The binder covers a surface of the very short patch repair endonuclease from Pseudomonadota that consists of an exposed β-strand, the helices beside it and several loops. The strand offers backbone hydrogen bonds, while its surroundings mix hydrophobic and charged side chains.

Target sequence: MPVPSSAVSRRMARTRGKDNPRERELRSALHRQGLRFRIHYAIPGTKRSIDIAFTKWRLAVFCDGCFWHGCPIHATTPKTNQEWWKDKIATNKARDLDTDSRLTSAGWQVLRIWEHVTVDDAIALIRSQLQQISAREPARAQRANER

Starting design, an 83-residue minibinder: MSSSRWRLARLTFTGKGTVIHLLRRDEDGKLIYVKVDSDDEEKAFEAVEKYNRSKLTRKEIEEAVEELRKRGFKAEYVELEPV

Here is the predicted structure of the unmutated complex.
Amino acid sequence: MPVPSSAVSRRMARTRGKDNPRERELRSALHRQGLRFRIHYAIPGTKRSIDIAFTKWRLAVFCDGCFWHGCPIHATTPKTNQEWWKDKIATNKARDLDTDSRLTSAGWQVLRIWEHVTVDDAIALIRSQLQQISAREPARAQRANER
Amino acid sequence: MSSSRWRLARLTFTGKGTVIHLLRRDEDGKLIYVKVDSDDEEKAFEAVEKYNRSKLTRKEIEEAVEELRKRGFKAEYVELEPV
């Protein structure tokens, strides 16, 4: 396995497999909006989980890191070991597609938000999607209105 | 001038495919959202890359949407309410 540059290695160690500050900030802001959701919600049949799950509305939100998931704006292939890194990014993208497929087959909508999207923008997008789901599924909306 | 670049998010749903959300704030802080029916984020971003400026007018947003359409994307401008 090729060794990435020291700057890339440090970024990998900081962001791999951890609940990052950006995701925590988004969760706090969603709570302040009065929205109810679950975090790290398990996906049956996999070792994967939904970062932020609006279970009532079946909206799954993922906070994707730009490096690991191949963001078209910020992802750059390190100059050393380019083929290894392209393959690694492609593997991560294939896993994301598989996760998306499993969730949509189970009736979820999947919203993937790159880490470069600000918290305010992410909230606006999430609220817009929840509103659209509510409008298309009146039974779910009526339960909210009866309270 | 808090943002001068397009940002991406992606929405996938059963039976309707995938939508790319191109997000940006204009000079007045209004959230600009261009919805693109595609899963090809890289090509969609390439289409709007020349519109990555510190100031983006409504005419330039419309030009970006037309560039997406010229490249075969089904795209539309959507105005979202601010948070």
């Amino acid at each position: 396995m090729p060794v990435p540059s020291s700057a890339v290695s440090r970024r990998m160690a900081r962001t791999r497999g951890k609940d990052n500050p950006r995701e925590r900030e988004l969760r706090s802001a969603l709570h302040r909006q009065g929205l109810r959701f679950r975090i790290h919600y398990a996906i049956p049949g996999t070792k994967r989980s939904i970062d932020i799950a609006f279970t009532k509305w079946r909206l799954a939100v993922f906070c994707d890191g730009c490096f690991w998931h191949g963001c078209p704006i910020h992802a750059t292939t390190p100059k050393t070991n380019q083929e290894w890194w392209k393959d690694k990014i492609a593997t991560n993208k294939a896993r994301d597609l598989d996760t998306d497929s499993r969730l949509t087959s189970a009736g979820w909508q999947v919203l993937r938000i790159w880490e470069h999207v600000t918290v305010d923008d992410a909230i606006a997008l999430i609220r817009s999607q929840l509103q659209q789901i509510s409008a298309r599924e009146p039974a779910r909306a009526q339960r909210a209105n009866e309270r | 001038m808090s943002s001068s670049r397009w940002r991406l998010a992606r929405l996938t749903f059963t039976g309707k495919g995938t939508v790319i959300h191109l997000l940006r704030r204009d000079e007045d802080g209004k959230l600009i959202y261009v919805k693109v029916d595609s899963d090809d984020e890289e090509k969609a971003f390439e289409a709007v890359e020349k519109y990555n400026r510190s100031k983006l007018t409504r005419k330039e947003i419309e030009e970006a949407v037309e560039e997406l359409r010229k490249r075969g994307f089904k795209a539309e401008y959507v105005e979202l309410e601010p948070v």

The binder's first strand pairs with the target strand at Val110 and Arg112. Its second and third strands meet the target helix carrying Asp121 and Leu125, and its helix reaches target Ile73 and Trp114. All structures and binding changes described here are computed, and none has been checked by experiment. Each trial is made from, and compared with, the running best, initially the starting design.

## Trial 1: Lys74Glu

Lys74Glu reverses the charge of a binder loop residue that has no lasting contact with the target. The predicted effect is neutral, and the starting design stays. Glu74 also makes no stable contact, which probably explains the tolerance. Elsewhere, binder Ala9 leaves target Ile113 and binder Arg10 loses its salt bridge to target Asp100, at no evident cost.

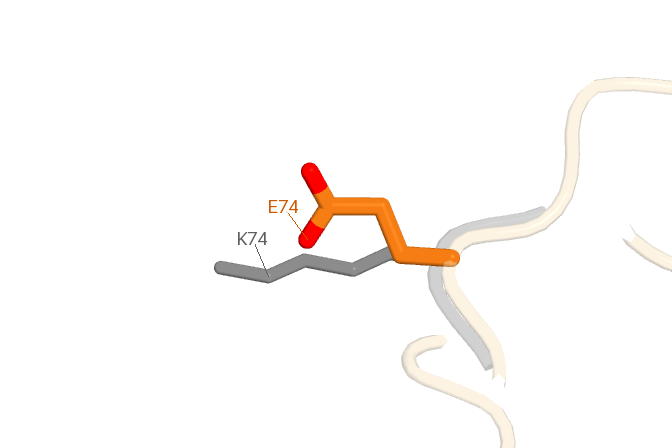
Lys74Glu, with the old side chain gray and the new one orange; target residues, blue in close-ups, are too distant to appear here. Dashes in these pictures mark polar contacts in a single prediction; the text counts only contacts that most of the models share.

## Trial 2: Arg25Tyr

On the binder's second strand, Arg25Tyr removes a salt bridge to target Asp121. Predicted binding is about the same, so arginine is retained. The tyrosine lies against Asp121 and hydrogen-bonds to it, plausibly compensating for the lost charge pair.

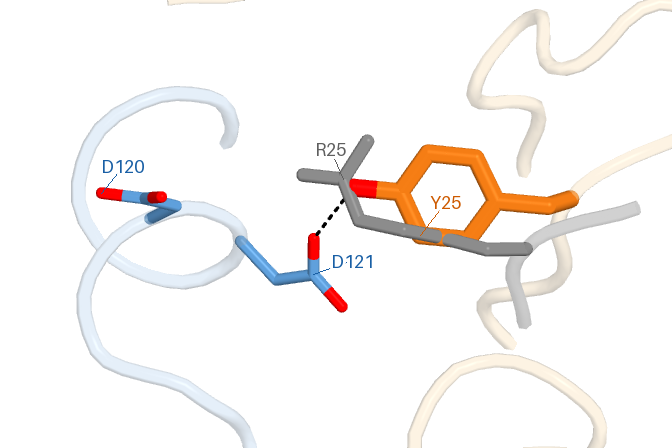
Arg25Tyr beside target Asp120 and Asp121.

## Trial 3: Thr14Pro

Thr14Pro alters the loop after the binder's first strand, where threonine only grazes target Thr104 and Trp108. The predicted effect is large and positive, making this variant the running best. Proline nestles against target Thr104, Gly107, Trp108 and Gln109. Its ring restricts the backbone and supplies a compact nonpolar surface, so it probably both steadies the loop and improves its fit.

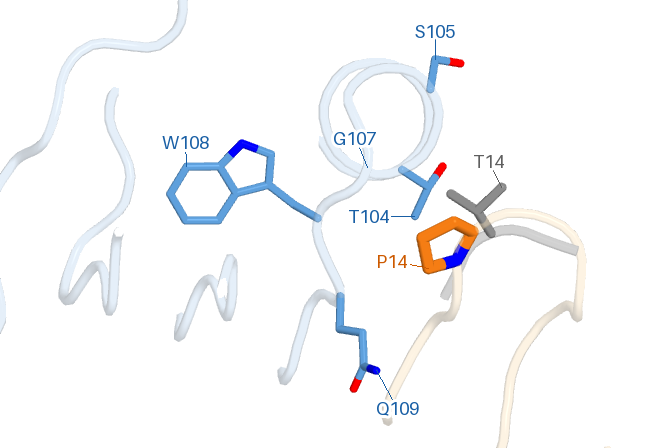
Thr14Pro with target Thr104, Gly107, Trp108 and Gln109.

## Trial 4: Leu11Gln and Phe45Leu

Leu11Gln changes a first-strand residue resting on target Leu111 and Gln129, while Phe45Leu changes a helix residue resting on target Ile73. Together they have a positive predicted effect, and both are carried forward.

Gln11 preserves the packing and adds hydrogen bonds to target Gln109 and Gln129, and Leu45 reaches target Pro72 as well as Ile73. Binder Tyr33 gains a hydrogen bond to target Gln129, while binder Leu23 leaves target Leu125. An amide seems suited to the glutamine-lined patch and leucine to the nonpolar loop, but their contributions cannot be separated.

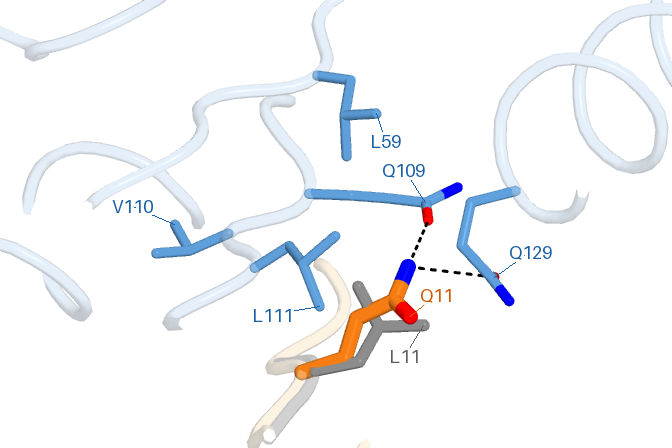
Leu11Gln among target Leu59, Gln109, Leu111 and Gln129.

## Trial 5: Leu8Tyr

Leu8Tyr enlarges a first-strand residue that sits against target Pro72, Ile73 and Trp114 and makes a backbone hydrogen bond to target His116. The predicted effect is strongly negative, and leucine stays. Tyrosine still touches Pro72 and Trp114, even hydrogen-bonding to the latter, but loses the Ile73 contact and the His116 bond. Binder Glu41 also loses its hydrogen bond to Trp114. The rigid ring is probably too bulky for this site.

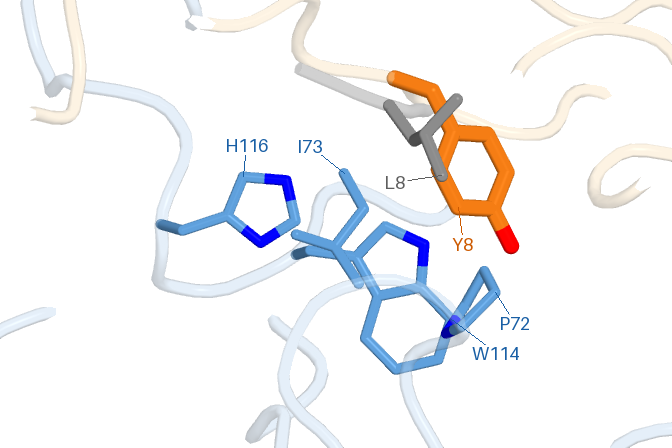
Leu8Tyr with target Pro72, Ile73, Trp114 and His116.

## Trial 6: Phe13Thr

At the end of the first strand, Phe13Thr removes a ring that leans on target Gln109. The predicted effect is neutral, and the mutation is not kept. Threonine only brushes target Thr104, Gln109 and Arg136. Binder Gln11 trades its Gln109 hydrogen bond for packing and no longer packs against target Leu111 or Gln129. Neither the ring nor these particular contacts appear essential.

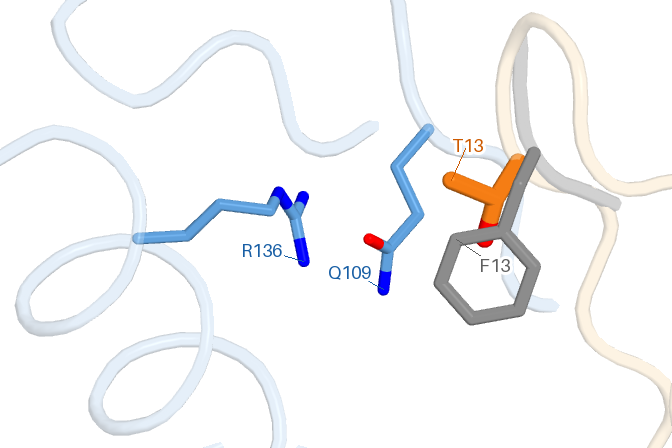
Phe13Thr near target Gln109 and Arg136.

## Trial 7: Leu23Arg

Leu23Arg puts a charge on the second strand, where leucine contacts target Val117. The result is a large negative predicted effect, leaving the running best unchanged. The variant cannot be placed reliably on the target, so its contacts are unknown. One possible cause is the cost of burying a long, charged side chain against a nonpolar one.

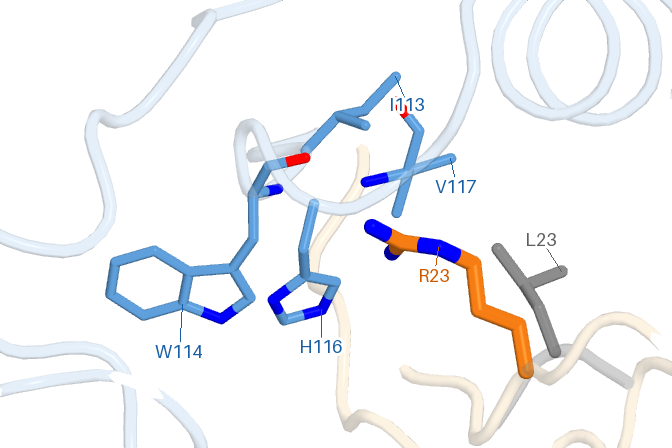
Leu23Arg, superimposed on the earlier design's pose, with target Ile113, Trp114, His116 and Val117.

## Trial 8: Arg10Tyr

Arg10Tyr affects the middle of the first strand. In the running best, this arginine forms a salt bridge with target Asp64 and lies against target Trp114 and the like-charged Arg112. The predicted effect is negative, so arginine remains. Tyrosine keeps the backbone hydrogen bond and packing with Arg112 but loses Asp64 and Trp114. Relief of charge repulsion apparently does not make up for arginine's reach and its attraction to the nearby acid.

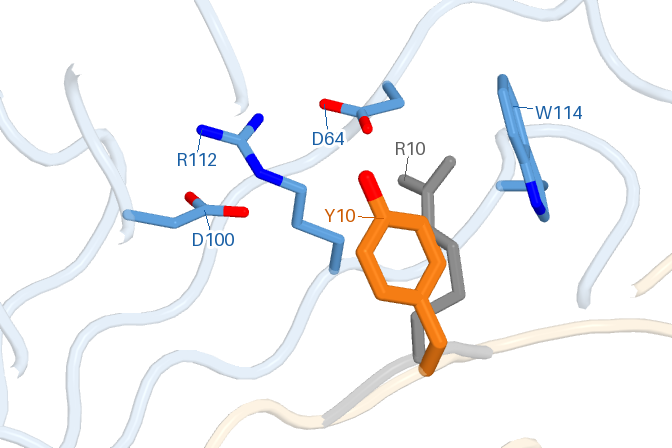
Arg10Tyr with target Asp64, Asp100, Arg112 and Trp114.

## Trial 9: Tyr33Asn

Tyr33Asn shortens a third-strand residue that contacts target Leu125 and hydrogen-bonds to target Gln129. The predicted effect is positive, and Asn33 joins the running best. Asparagine scarcely reaches Leu125, but binder Leu80 now settles against that residue. Removing the ring may let the binder's sheet fit the target helix better, since the contacts of Asn33 alone do not explain the gain.

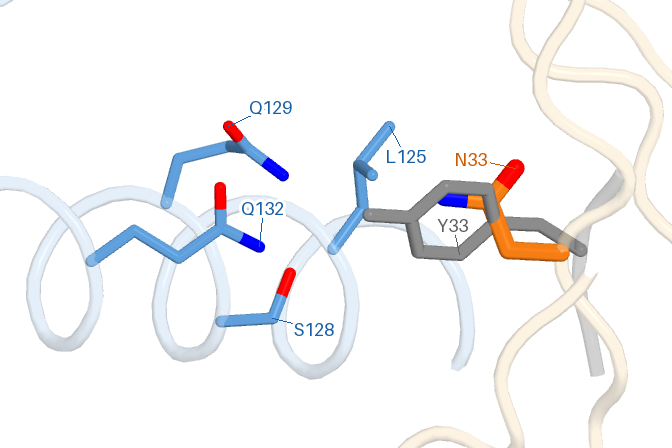
Tyr33Asn facing target Leu125, Ser128, Gln129 and Gln132.

## Trial 10: Glu42Lys

In the binder's helix, Glu42Lys reverses the charge of a residue in marginal contact with target Pro72. The prediction is essentially unchanged, and glutamate stays. Lysine does pack against Pro72, but a flexible side chain at the rim probably adds little.

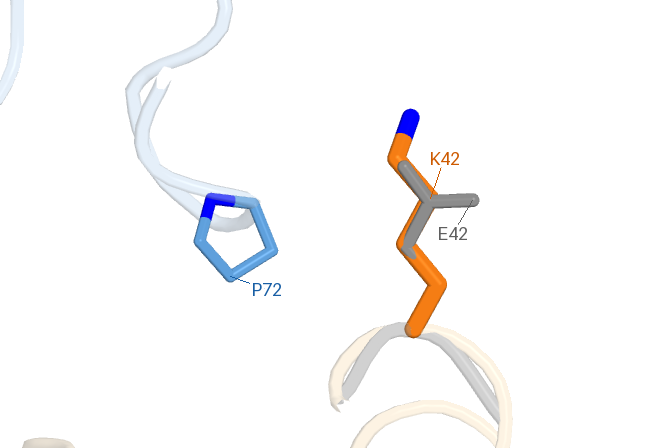
Glu42Lys beside target Pro72.

## Trial 11: Glu42Gly

Glu42Gly removes the same side chain and its light touch on target Pro72. The predicted effect is again neutral, and the running best stands. Glycine makes no persistent contact, suggesting that this position contributes little. Binder Arg7 gains contact with target Val117, while binder Arg10 loses its salt bridge and packing. Lost contacts alone may therefore not explain the result of Arg10Tyr.

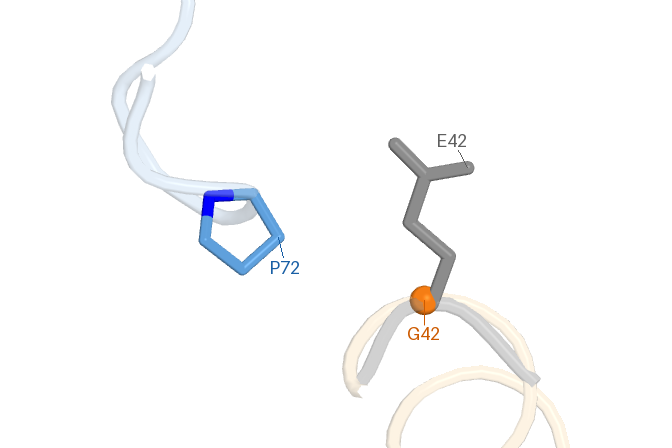
Glu42Gly beside target Pro72.

## Trial 12: Ser4Gln and His21Phe

Ser4Gln changes a loop residue touching target Ile73, and His21Phe a second-strand residue touching target Leu125. Their combined predicted effect is neutral, and neither is kept. Gln4 loses its hold on the target, whereas Phe21 spreads across target Leu111, Leu125 and Gln129. Binder Arg7 also gains a salt bridge to target Asp121. Gains and losses may cancel, or each may be minor.

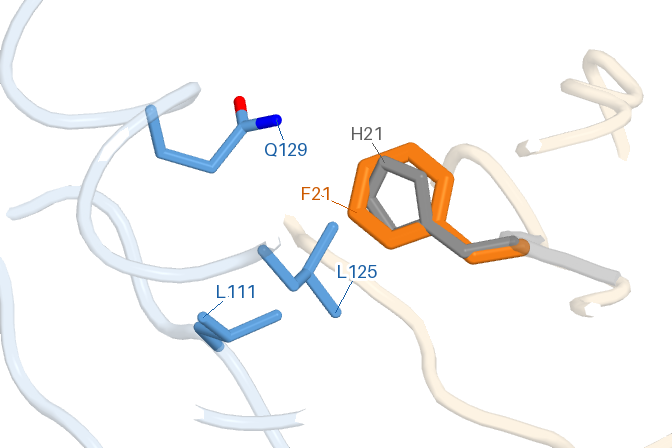
His21Phe with target Leu111, Leu125 and Gln129.

## Trial 13: Ser2Tyr

Near the binder's N-terminus, Ser2Tyr enlarges a residue that skims target Ile73 and His74. Modelled binding hardly changes, so serine remains. Tyrosine rests on Ile73 and binder Arg7 gains contact with target Val117, but packing from a presumably mobile terminus may be worth little.

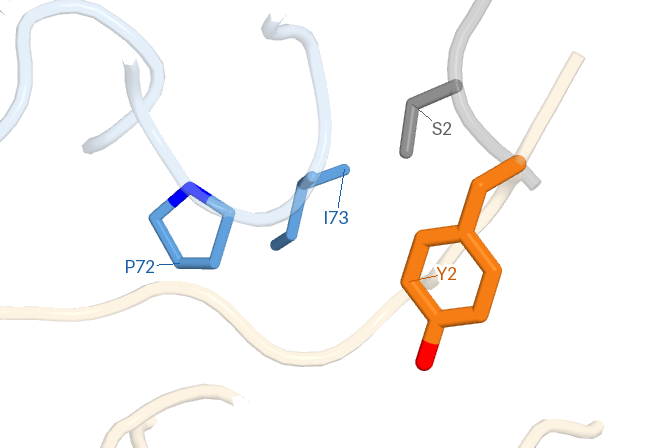
Ser2Tyr, with the old binder superimposed on the new pose, near target Pro72 and Ile73.

## Trial 14: Leu23Arg

Leu23Arg is now made in the design carrying Asn33, where leucine still contacts target Val117. The predicted effect is strongly negative, and leucine is retained. Arginine leaves Val117 to lie against target Asp121 and Leu125, hydrogen-bonding to the Asp121 backbone. Meanwhile, binder Leu8 loses its backbone pairing with target Trp114, and binder Arg10 loses its salt bridge and its packing against target Arg112. A charge at this nonpolar site seems to disturb the neighbouring strand.

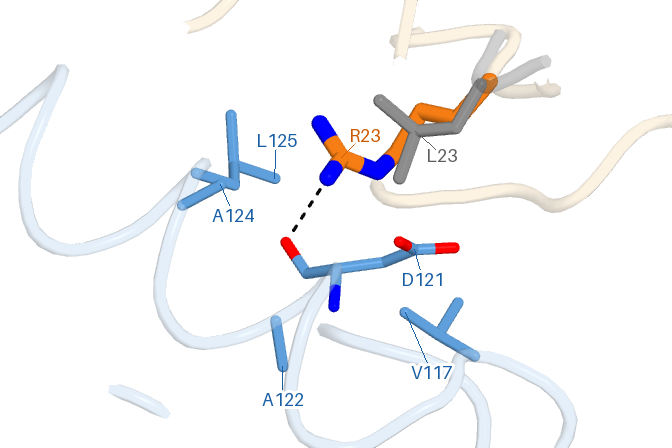
Leu23Arg with target Val117, Asp121, Ala124 and Leu125.

## Trial 15: Glu81Lys and Val83Ser

Glu81Lys and Val83Ser alter the binder's tail, where glutamate just reaches target Ala124 and valine lies against target Asp120, Ile123 and Ala124. The pair has a neutral predicted effect and is not adopted. Lys81 remains in marginal contact, and Ser83 packs only against Ile123, suggesting that the tail bears little of the load.

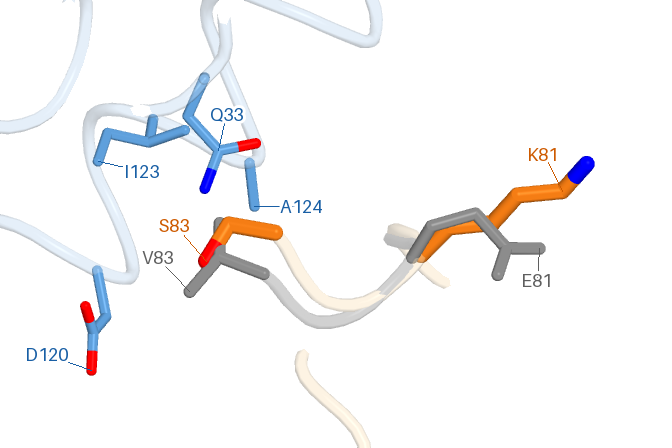
Val83Ser and Glu81Lys with target Gln33, Asp120, Ile123 and Ala124.

## Trial 16: Trp6Arg and Arg7Gly

Trp6Arg and Arg7Gly sit at the entry to the first strand, where tryptophan grazes target Ile73 and arginine rests against target His116. The predicted effect is negative, and both are set aside. Arg6 makes a backbone hydrogen bond to His116, but Gly7 hardly meets His116 or Val117. Binder Leu8 loses its own His116 bond, and binder Ser4 and Leu23 leave target Ile73 and Val117, respectively. Glycine may loosen the strand, although neither mutation is tested alone.

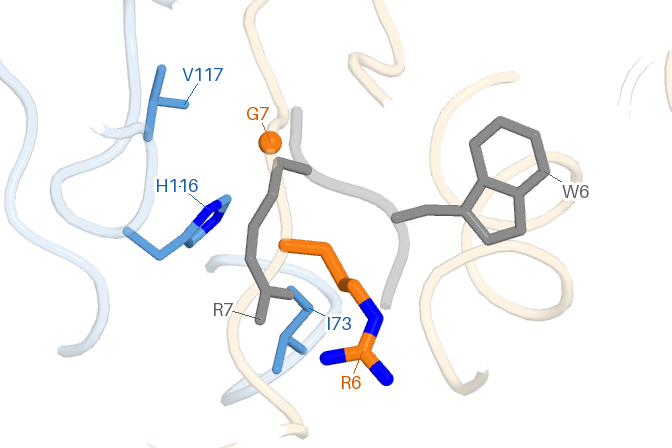
Arg7Gly and Trp6Arg with target Ile73, His116 and Val117.

## The resulting design

The best design overall carries Leu11Gln, Thr14Pro, Tyr33Asn and Phe45Leu, and its predicted binding is far better than that of the start.

Final sequence: MSSSRWRLARQTFPGKGTVIHLLRRDEDGKLINVKVDSDDEEKALEAVEKYNRSKLTRKEIEEAVEELRKRGFKAEYVELEPV

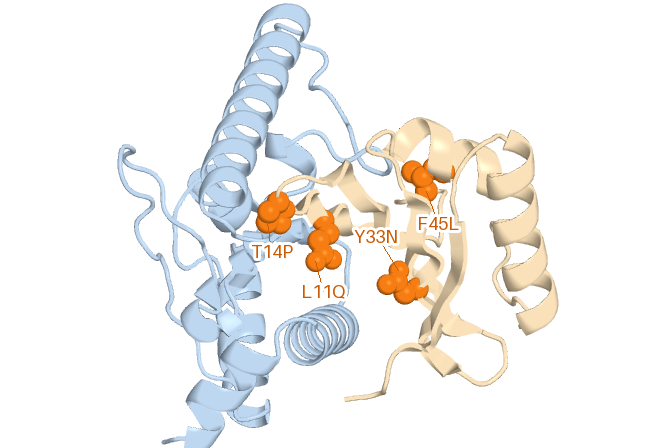
The final complex, with the target pale blue, the binder pale orange and the side chains that differ from the start as orange spheres.

The predictions favor a binder whose first strand pairs with target Val110, Arg112 and Trp114 through the backbones of binder Thr12, Arg10 and Leu8. They favor leucine at binder position 8, against target Pro72, Ile73 and Trp114, and at position 23, against target Val117. Arginine is preferred to tyrosine at position 10, near target Asp64, and proline at position 14 gives the largest predicted gain. A small side chain, asparagine, suits position 33, while glutamine at 11 and leucine at 45 are supported only as a pair.

The changes to avoid are a bulky ring at binder position 8, arginine at 23, tyrosine at 10, and Trp6Arg combined with Arg7Gly. The mutations tried at positions 13, 25, 42 and 74 and at the chain ends make little predicted difference. For this target, the predictions favor an undisturbed strand pairing with closely fitting side chains around it over extra contacts at the rim.